Researcher: The target is an HK97 gp10 family phage protein from Actinomycetes: MARRSRLEGLGRALRAVERIPEAMNTARTEALHEWAENVQTTAEDKVPRDEGDLWQSLDHRVTEQYGRAEVGVWDPGQLEYALYVEKGTSSMADQPYLVPAFNEHRRQVVRTYRAAFRRHMGGGE

The starting design is an 84-residue minibinder: MKRVLSVYLLGSPKPRKEILKYFEKYIRKVGKEHSEKEIKKILKKAEKAVKKYDKEQAKPDKKYRKKYPDDDDGLSESVRVEER

Here is the predicted structure of the unmutated complex.
């Protein structure tokens, strides 16, 4: 076993440590955006077909500096109806779309983060 | 007062253990000819780097919550993302 091979492996390892902050930041950003997009798409698929205005009001926001991703309804004209569809009323059965979409992707964000971190640390896989 | 119906993540999941597990596998692969002591020293440096990043990313979130204590968190009628 050559001393030179050991020094080369150690050098690669130390350089990899230096890349950790950038790789983590990039991975977090990718995970937040992918989660938000997937949850919004899934929620849109779950909205009843005859609720076109509600379907169009679904949106997402990603605030990377706060590590925040959010999917929902911000349109004041649709907000009460969006709530009634999700939760139901005394005269209307619930047809949830937002909570189920969130639950479907709950574990996805960790997998996305891990995969993106691997890509930025290892240059690919 | 503004109402929003949403689901959200705050602070993102902190997969610190998953990141460090992956990094350990990587270091042991490229440094398989190194002593356990050398590997653990590098892993400790990696742990410090991860902790530093997490600490730096928590600062803007704390500032935002302090400045706007009622924003989004107080008006959300949705499922809480695990942030505590």

Where does it sit?

Modeller: Its first strand pairs with the target's backbone from G67 to V73. Its two helices lie against a helical, largely hydrophobic target surface that includes L10, A13, I20, M24, Y113 and F117. All structures and binding outcomes here are computed predictions, not measurements.

Researcher: Do the binder substitutions L10F and E33N bring about stronger binding than that of the starting design?

Modeller: No, predicted binding is about level, so the start remains the running best. Binder loop residue 10 rests against target R68 as either leucine or phenylalanine. In another loop, binder E33 touches target M1 and hydrogen-bonds to S5 and R6, whereas N33 only grazes R6.

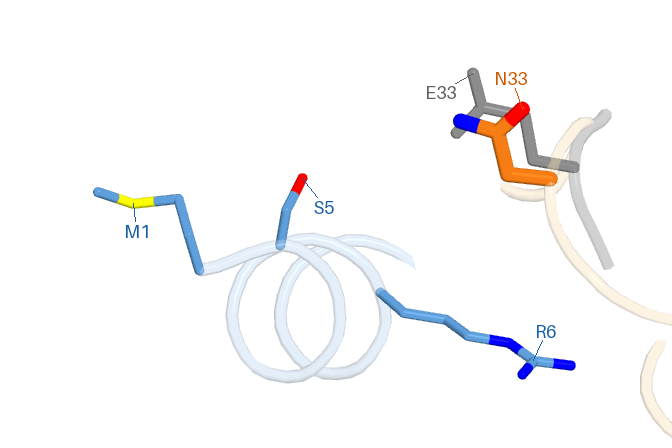
Binder E33N beside target M1, S5 and R6, with the old side chain gray, the new one orange and target residues blue. Dashes in these pictures mark polar contacts in a single prediction; the text follows the consensus of the predictions, so the two can differ.

Researcher: Does I19K with K45I strengthen binding?

Modeller: No, predicted binding gets weaker. I19, in the binder's first helix, nestles against target M24, Y113 and F117, while K45, in the second, meets target L14. The variant cannot be placed reliably, so its contacts are unknown. Putting a charge in a hydrophobic patch is a plausible cause, but the two effects are not separated.

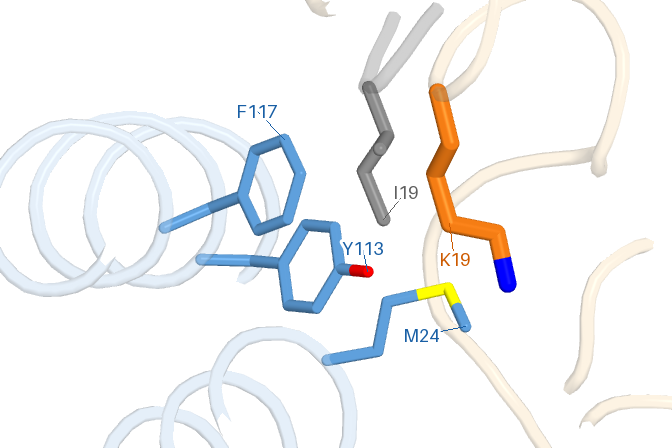
Binder I19K with target M24, Y113 and F117.

Researcher: What's the verdict on L9F with V50P?

Modeller: Unfavorable: weaker modelled binding. On the binder's strand, F9 keeps the leucine's contacts with target W35, A69 and V109 and adds L32. Binder P50 reaches target I20 as well as M24. However, binder Y53 loses its hydrogen bond to target N25, and binder S12 and Q57 stop packing against target R28. Proline lacks the amide hydrogen that helices use, so it may distort the second helix.

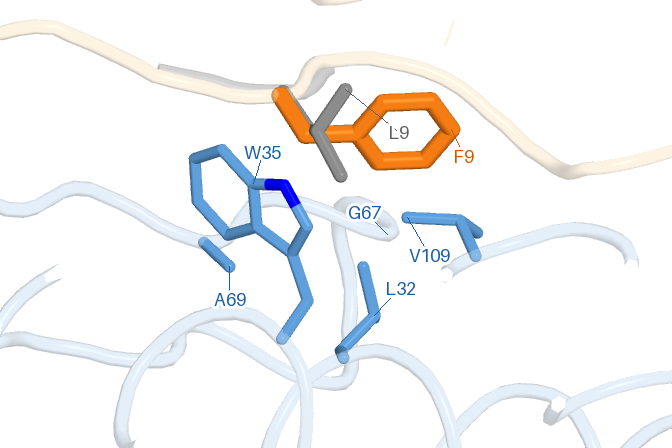
Binder L9F with target L32, W35, A69 and V109.

Researcher: In short, what is the expected effect of I19V with E38D?

Modeller: Essentially none. Binder V19 is smaller than isoleucine but still hydrophobic, and keeps target M24, Y113 and F117. In the second helix, the shorter D38 gives up a salt bridge to target R6 and just brushes L10, so that bridge seems dispensable here.

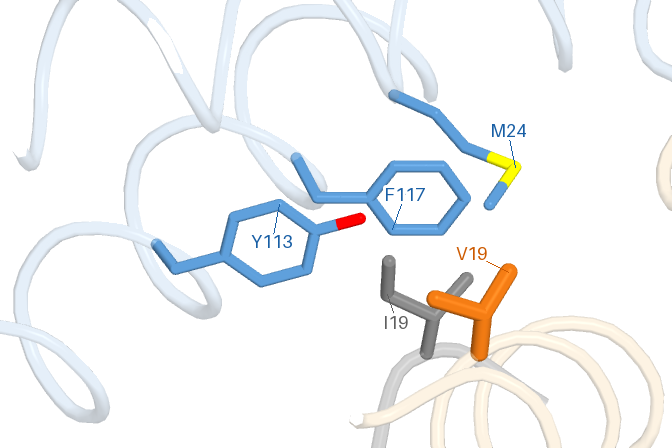
Binder I19V with target M24, Y113 and F117.

Researcher: Do R3F and P15L give stronger binding than the running best, still the starting design?

Modeller: Yes, stronger binding is predicted, and both carry forward. Binder R3 hardly reaches target L79, but F3 settles against target A82, L83, E86 and L98. The pose shifts: F3 takes over the backbone hydrogen bond to target V73 from binder L5, and binder K2 gains a salt bridge to target E70 and contact with W74. Position 15, in the first helix, meets target Y113 before and after. An aromatic ring in a mostly hydrophobic pocket is an appealing explanation, though P15L may contribute too.

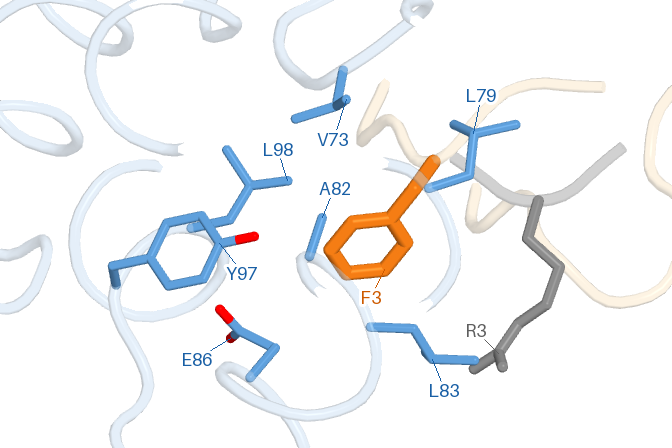
Binder R3F with target V73, A82, L83, E86 and L98, the old binder overlaid on the new pose.

Researcher: Does E18S strengthen the binder's hold on the target?

Modeller: Yes, it strengthens predicted binding and joins the running best. In the shifted pose, E18 on the binder's first helix forms a salt bridge with target R114, which serine scarcely reaches. The contacts do not explain the gain, although exposed salt bridges often contribute little because water solvates both charges well.

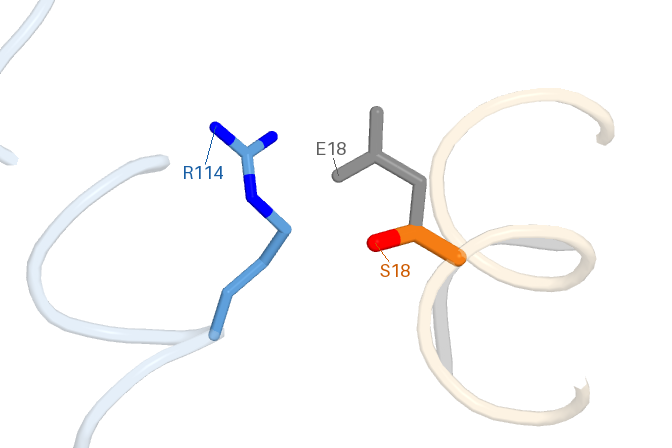
Binder E18S with target R114.

Researcher: What's the binding verdict on E77T?

Modeller: Indifferent: no real computed change, so E77 stays. This binder loop residue has no consistent partner in the running best. Threonine leans on target F102, but the added contact brings no evident benefit.

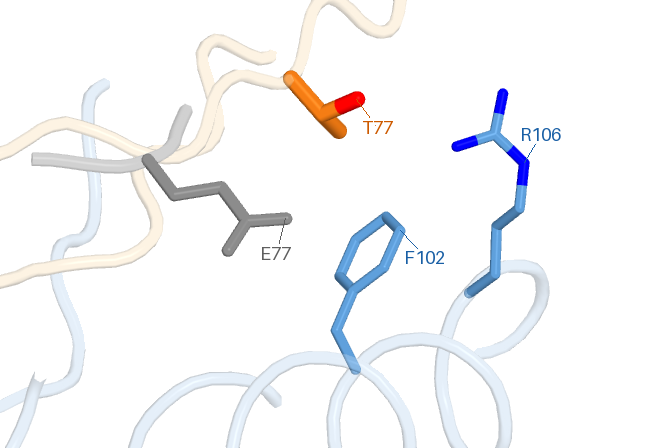
Binder E77T with target F102 and R106, the old binder overlaid on the new pose.

Researcher: Briefly, what should H34L do to binding?

Modeller: It is expected to enhance binding, and it is kept. In the loop between the binder's helices, H34 touches target R6, G9 and L10 and hydrogen-bonds to the L10 backbone. Leucine retains only the packing against G9 and L10, while binder E33 gains packing against target S5, and binder K45 against target V17. An aliphatic side chain may fit this nonpolar stretch of helix better.

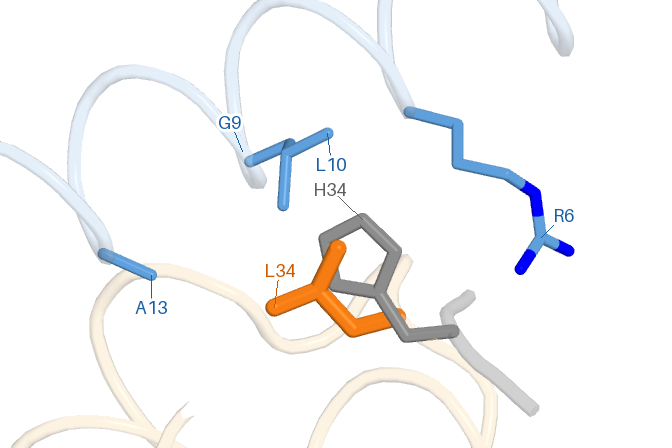
Binder H34L with target R6, G9, L10 and A13.

Researcher: Does Y8R bring stronger binding than that of the running best?

Modeller: No, modelled binding roughly matches it, and Y8 stays. Either residue on the binder's strand lies against target R68. Arginine adds a hydrogen bond to the backbone of target Y66. Elsewhere, binder S6 gains target E70 while binder V50 loses target I20, so the changes may cancel.

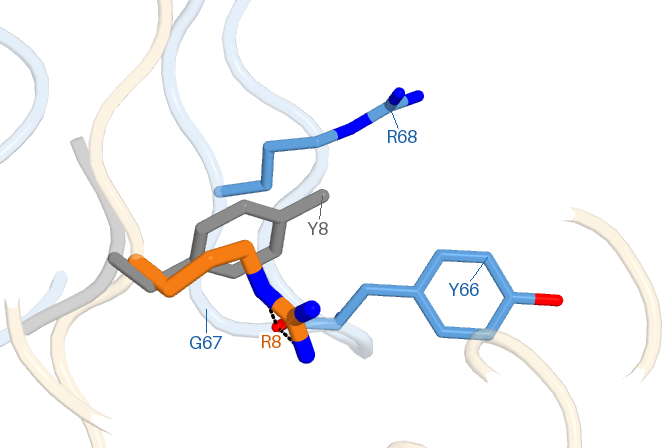
Binder Y8R with target Y66, G67 and R68.

Researcher: Does L34W strengthen binding?

Modeller: No, binding is predicted to weaken, so leucine remains. Tryptophan keeps target G9 and L10 and adds A13. But binder Y26 loses target A16 and G122, and binder V30 loses a backbone hydrogen bond with target R12. The bulky ring probably displaces the end of the first helix.

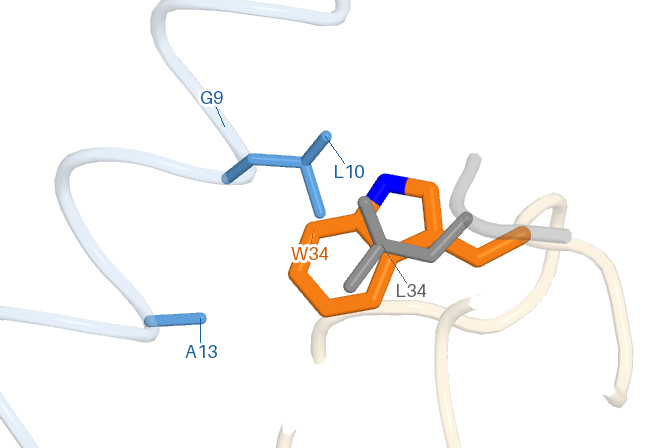
Binder L34W with target G9, L10 and A13, the old binder overlaid on the new pose.

Researcher: And the verdict on K25R?

Modeller: No real change in predicted binding, and it is not kept. Neither positive side chain at this first-helix position engages the target consistently. Binder Y26 gains a hydrogen bond to the backbone of target M121, to no apparent advantage.

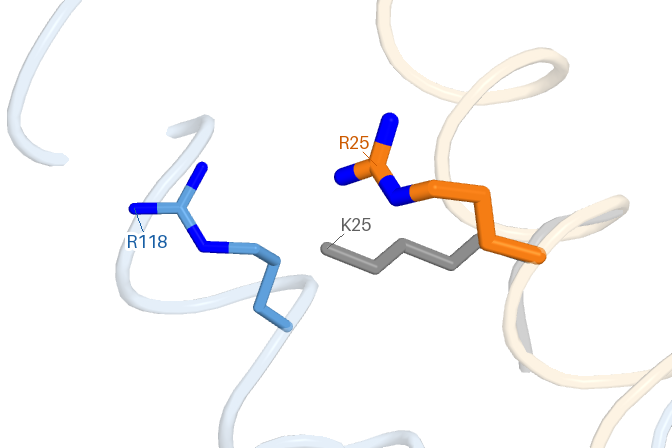
Binder K25R with target R118.

Researcher: For my report, what is the expected effect of E82A?

Modeller: It is expected to have little effect, so E82 stays. Glutamate and alanine in this binder loop both merely skim target V110, which suggests a peripheral position.

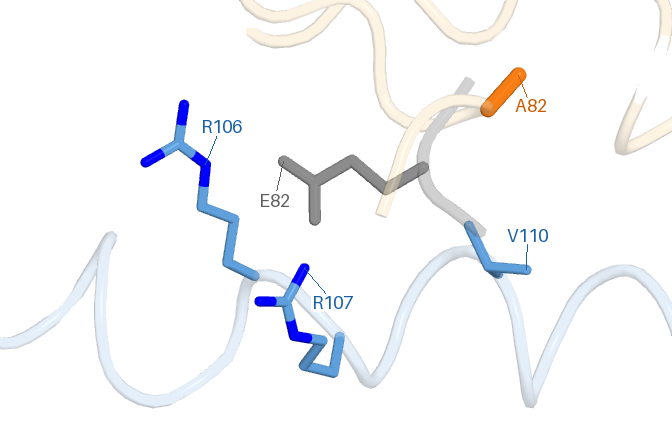
Binder E82A with target R106, R107 and V110.

Researcher: Does Y8R together with P60K outdo the running best?

Modeller: Yes, computed binding is stronger, and both carry forward. Binder R8 lies against target R68 as tyrosine does, despite the like charges. Position 60, in the binder's second helix, touches target Y66 either way. Binder S6 gains target E70, while binder M1 and L9 lose target L79 and L32, respectively. Since Y8R alone is neutral on the same background, P60K appears to matter, by itself or in combination. The contacts offer no clear reason, but replacing proline may steady the helix.

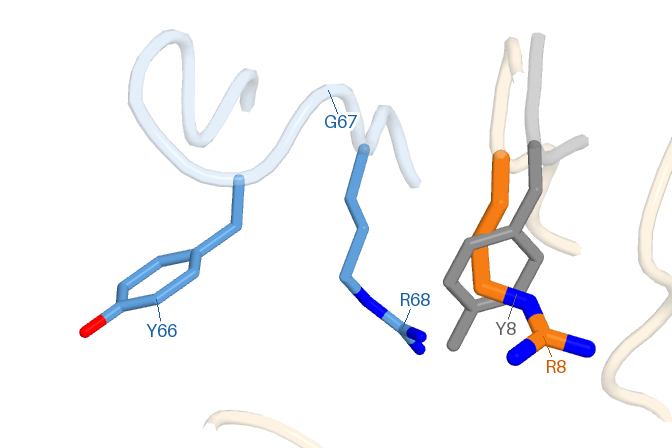
Binder Y8R alongside target Y66, G67 and R68.

Researcher: Does A46F strengthen binding to the target?

Modeller: No, modelled binding gets weaker, and alanine stays. A46, in the binder's second helix, lightly touches target V17 and I20. Phenylalanine presses against target I20 and F117, but binder I19, F23 and Y26 lose target Y113, I20 and A16, respectively. The ring seems to crowd out the first helix.

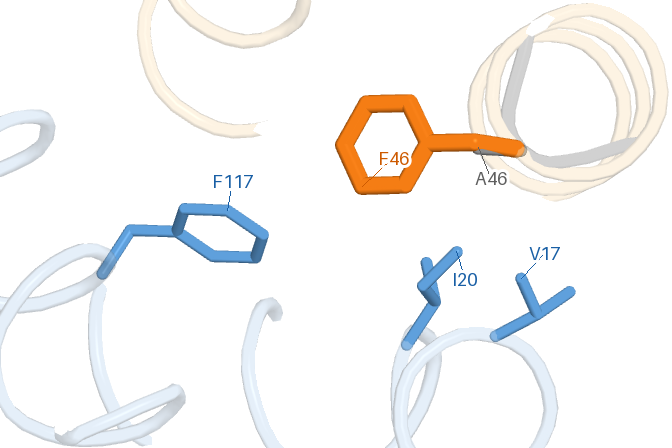
Binder A46F with target V17, I20 and F117.

Researcher: What's the verdict on R8A?

Modeller: Indifferent in the prediction, so R8 remains. Alanine still touches target R68 and removes the like-charge pairing. Binder D72 loses its salt bridge to that arginine, while binder Y22 gains target F117. Position 8 apparently has no particular need for arginine, which further points to P60K in the earlier pair.

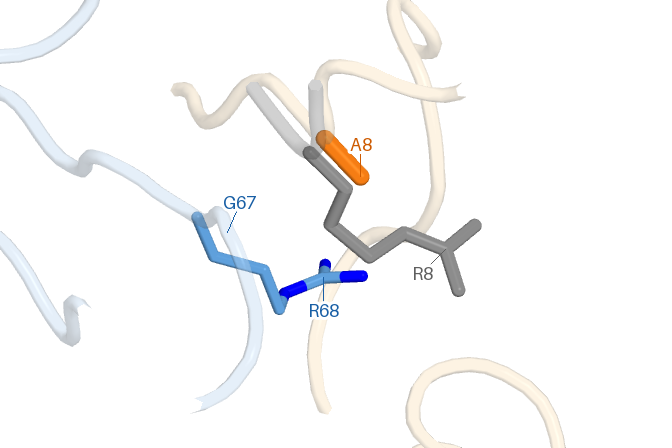
Binder R8A with target G67 and R68.

Researcher: What is expected of E33K?

Modeller: No appreciable effect on predicted binding, and E33 is retained. The binder's glutamate rests on target S5 and R6 and forms a salt bridge with R12. Lysine only brushes S5 and R6. That even a charge reversal is tolerated suggests these loop contacts add little.

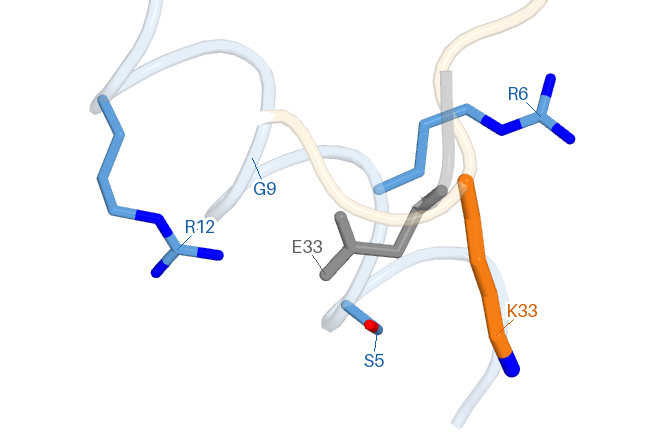
Binder E33K with target S5, R6, G9 and R12.

Researcher: Does F23I bring about stronger binding than the running best?

Modeller: No, computed binding is about the same, and F23 stays. From the binder's first helix, phenylalanine spans target A16, V17, I20 and M121, whereas isoleucine meets I20 and F117. Nearby, binder Y22 trades target R114 for F117. This broad hydrophobic surface seems to accept more than one packing arrangement.

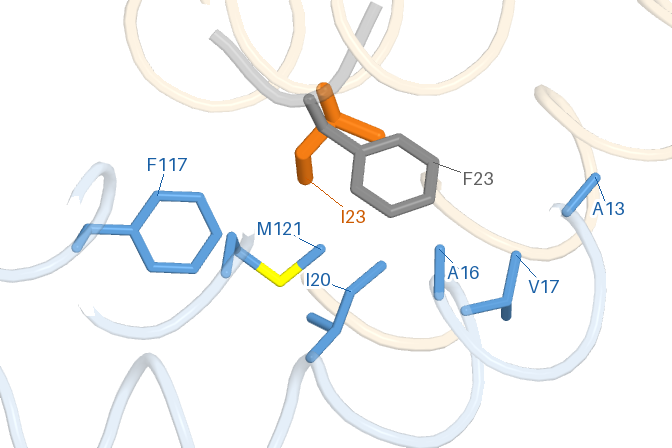
Binder F23I with target A16, V17, I20, F117 and M121.

Researcher: Which design is best overall?

Modeller: The variant carrying R3F, Y8R, P15L, E18S, H34L and P60K. Its predicted binding is far better than the start's, and its interface is modelled with confidence. Its sequence is: MKFVLSVRLLGSPKLRKSILKYFEKYIRKVGKELSEKEIKKILKKAEKAVKKYDKEQAKKDKKYRKKYPDDDDGLSESVRVEER

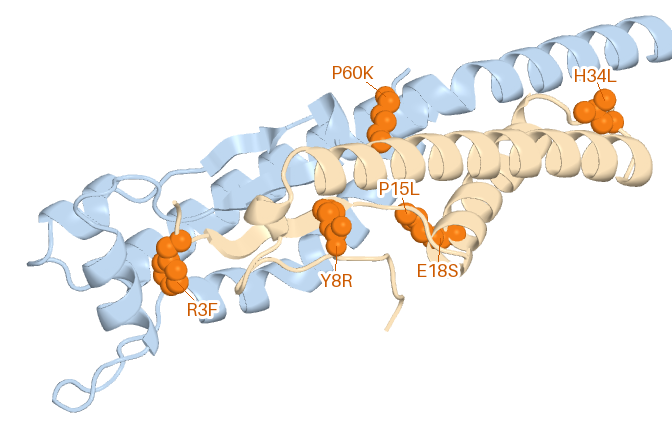
The whole final complex, with the target pale blue, the binder pale orange and side chains that differ from the start as orange spheres.

Researcher: So what does this target want from a binder?

Modeller: The predictions favor a paired strand and two helices with well-fitted hydrophobic faces. Binder F3, L5, V7 and L9 make backbone hydrogen bonds with target V73, V71, A69 and G67, a register two residues along from the start. Their nonpolar side chains cover the adjoining surface, with F3 against target A82, L83 and L98, though its benefit is seen only together with L15.

On the helical side, binder L15 and I19 meet target Y113, while binder F23, I42, V50 and Y53 cover the target from L10 to N25. The predictions favor keeping these positions hydrophobic, with valine tolerated at 19 and isoleucine at 23. They also favor leucine over histidine or tryptophan at 34, a small residue at 46, serine over glutamate at 18, and probably lysine over proline at 60. Binder positions 8, 25, 33, 77 and 82 tolerate the substitutions tried.

They argue against bulk at 34 or 46 and, less certainly because those variants change two residues at once, against a charge at 19 or proline at 50. An extra contact or salt bridge is no guarantee of better predicted binding, especially when neighboring residues lose their fit.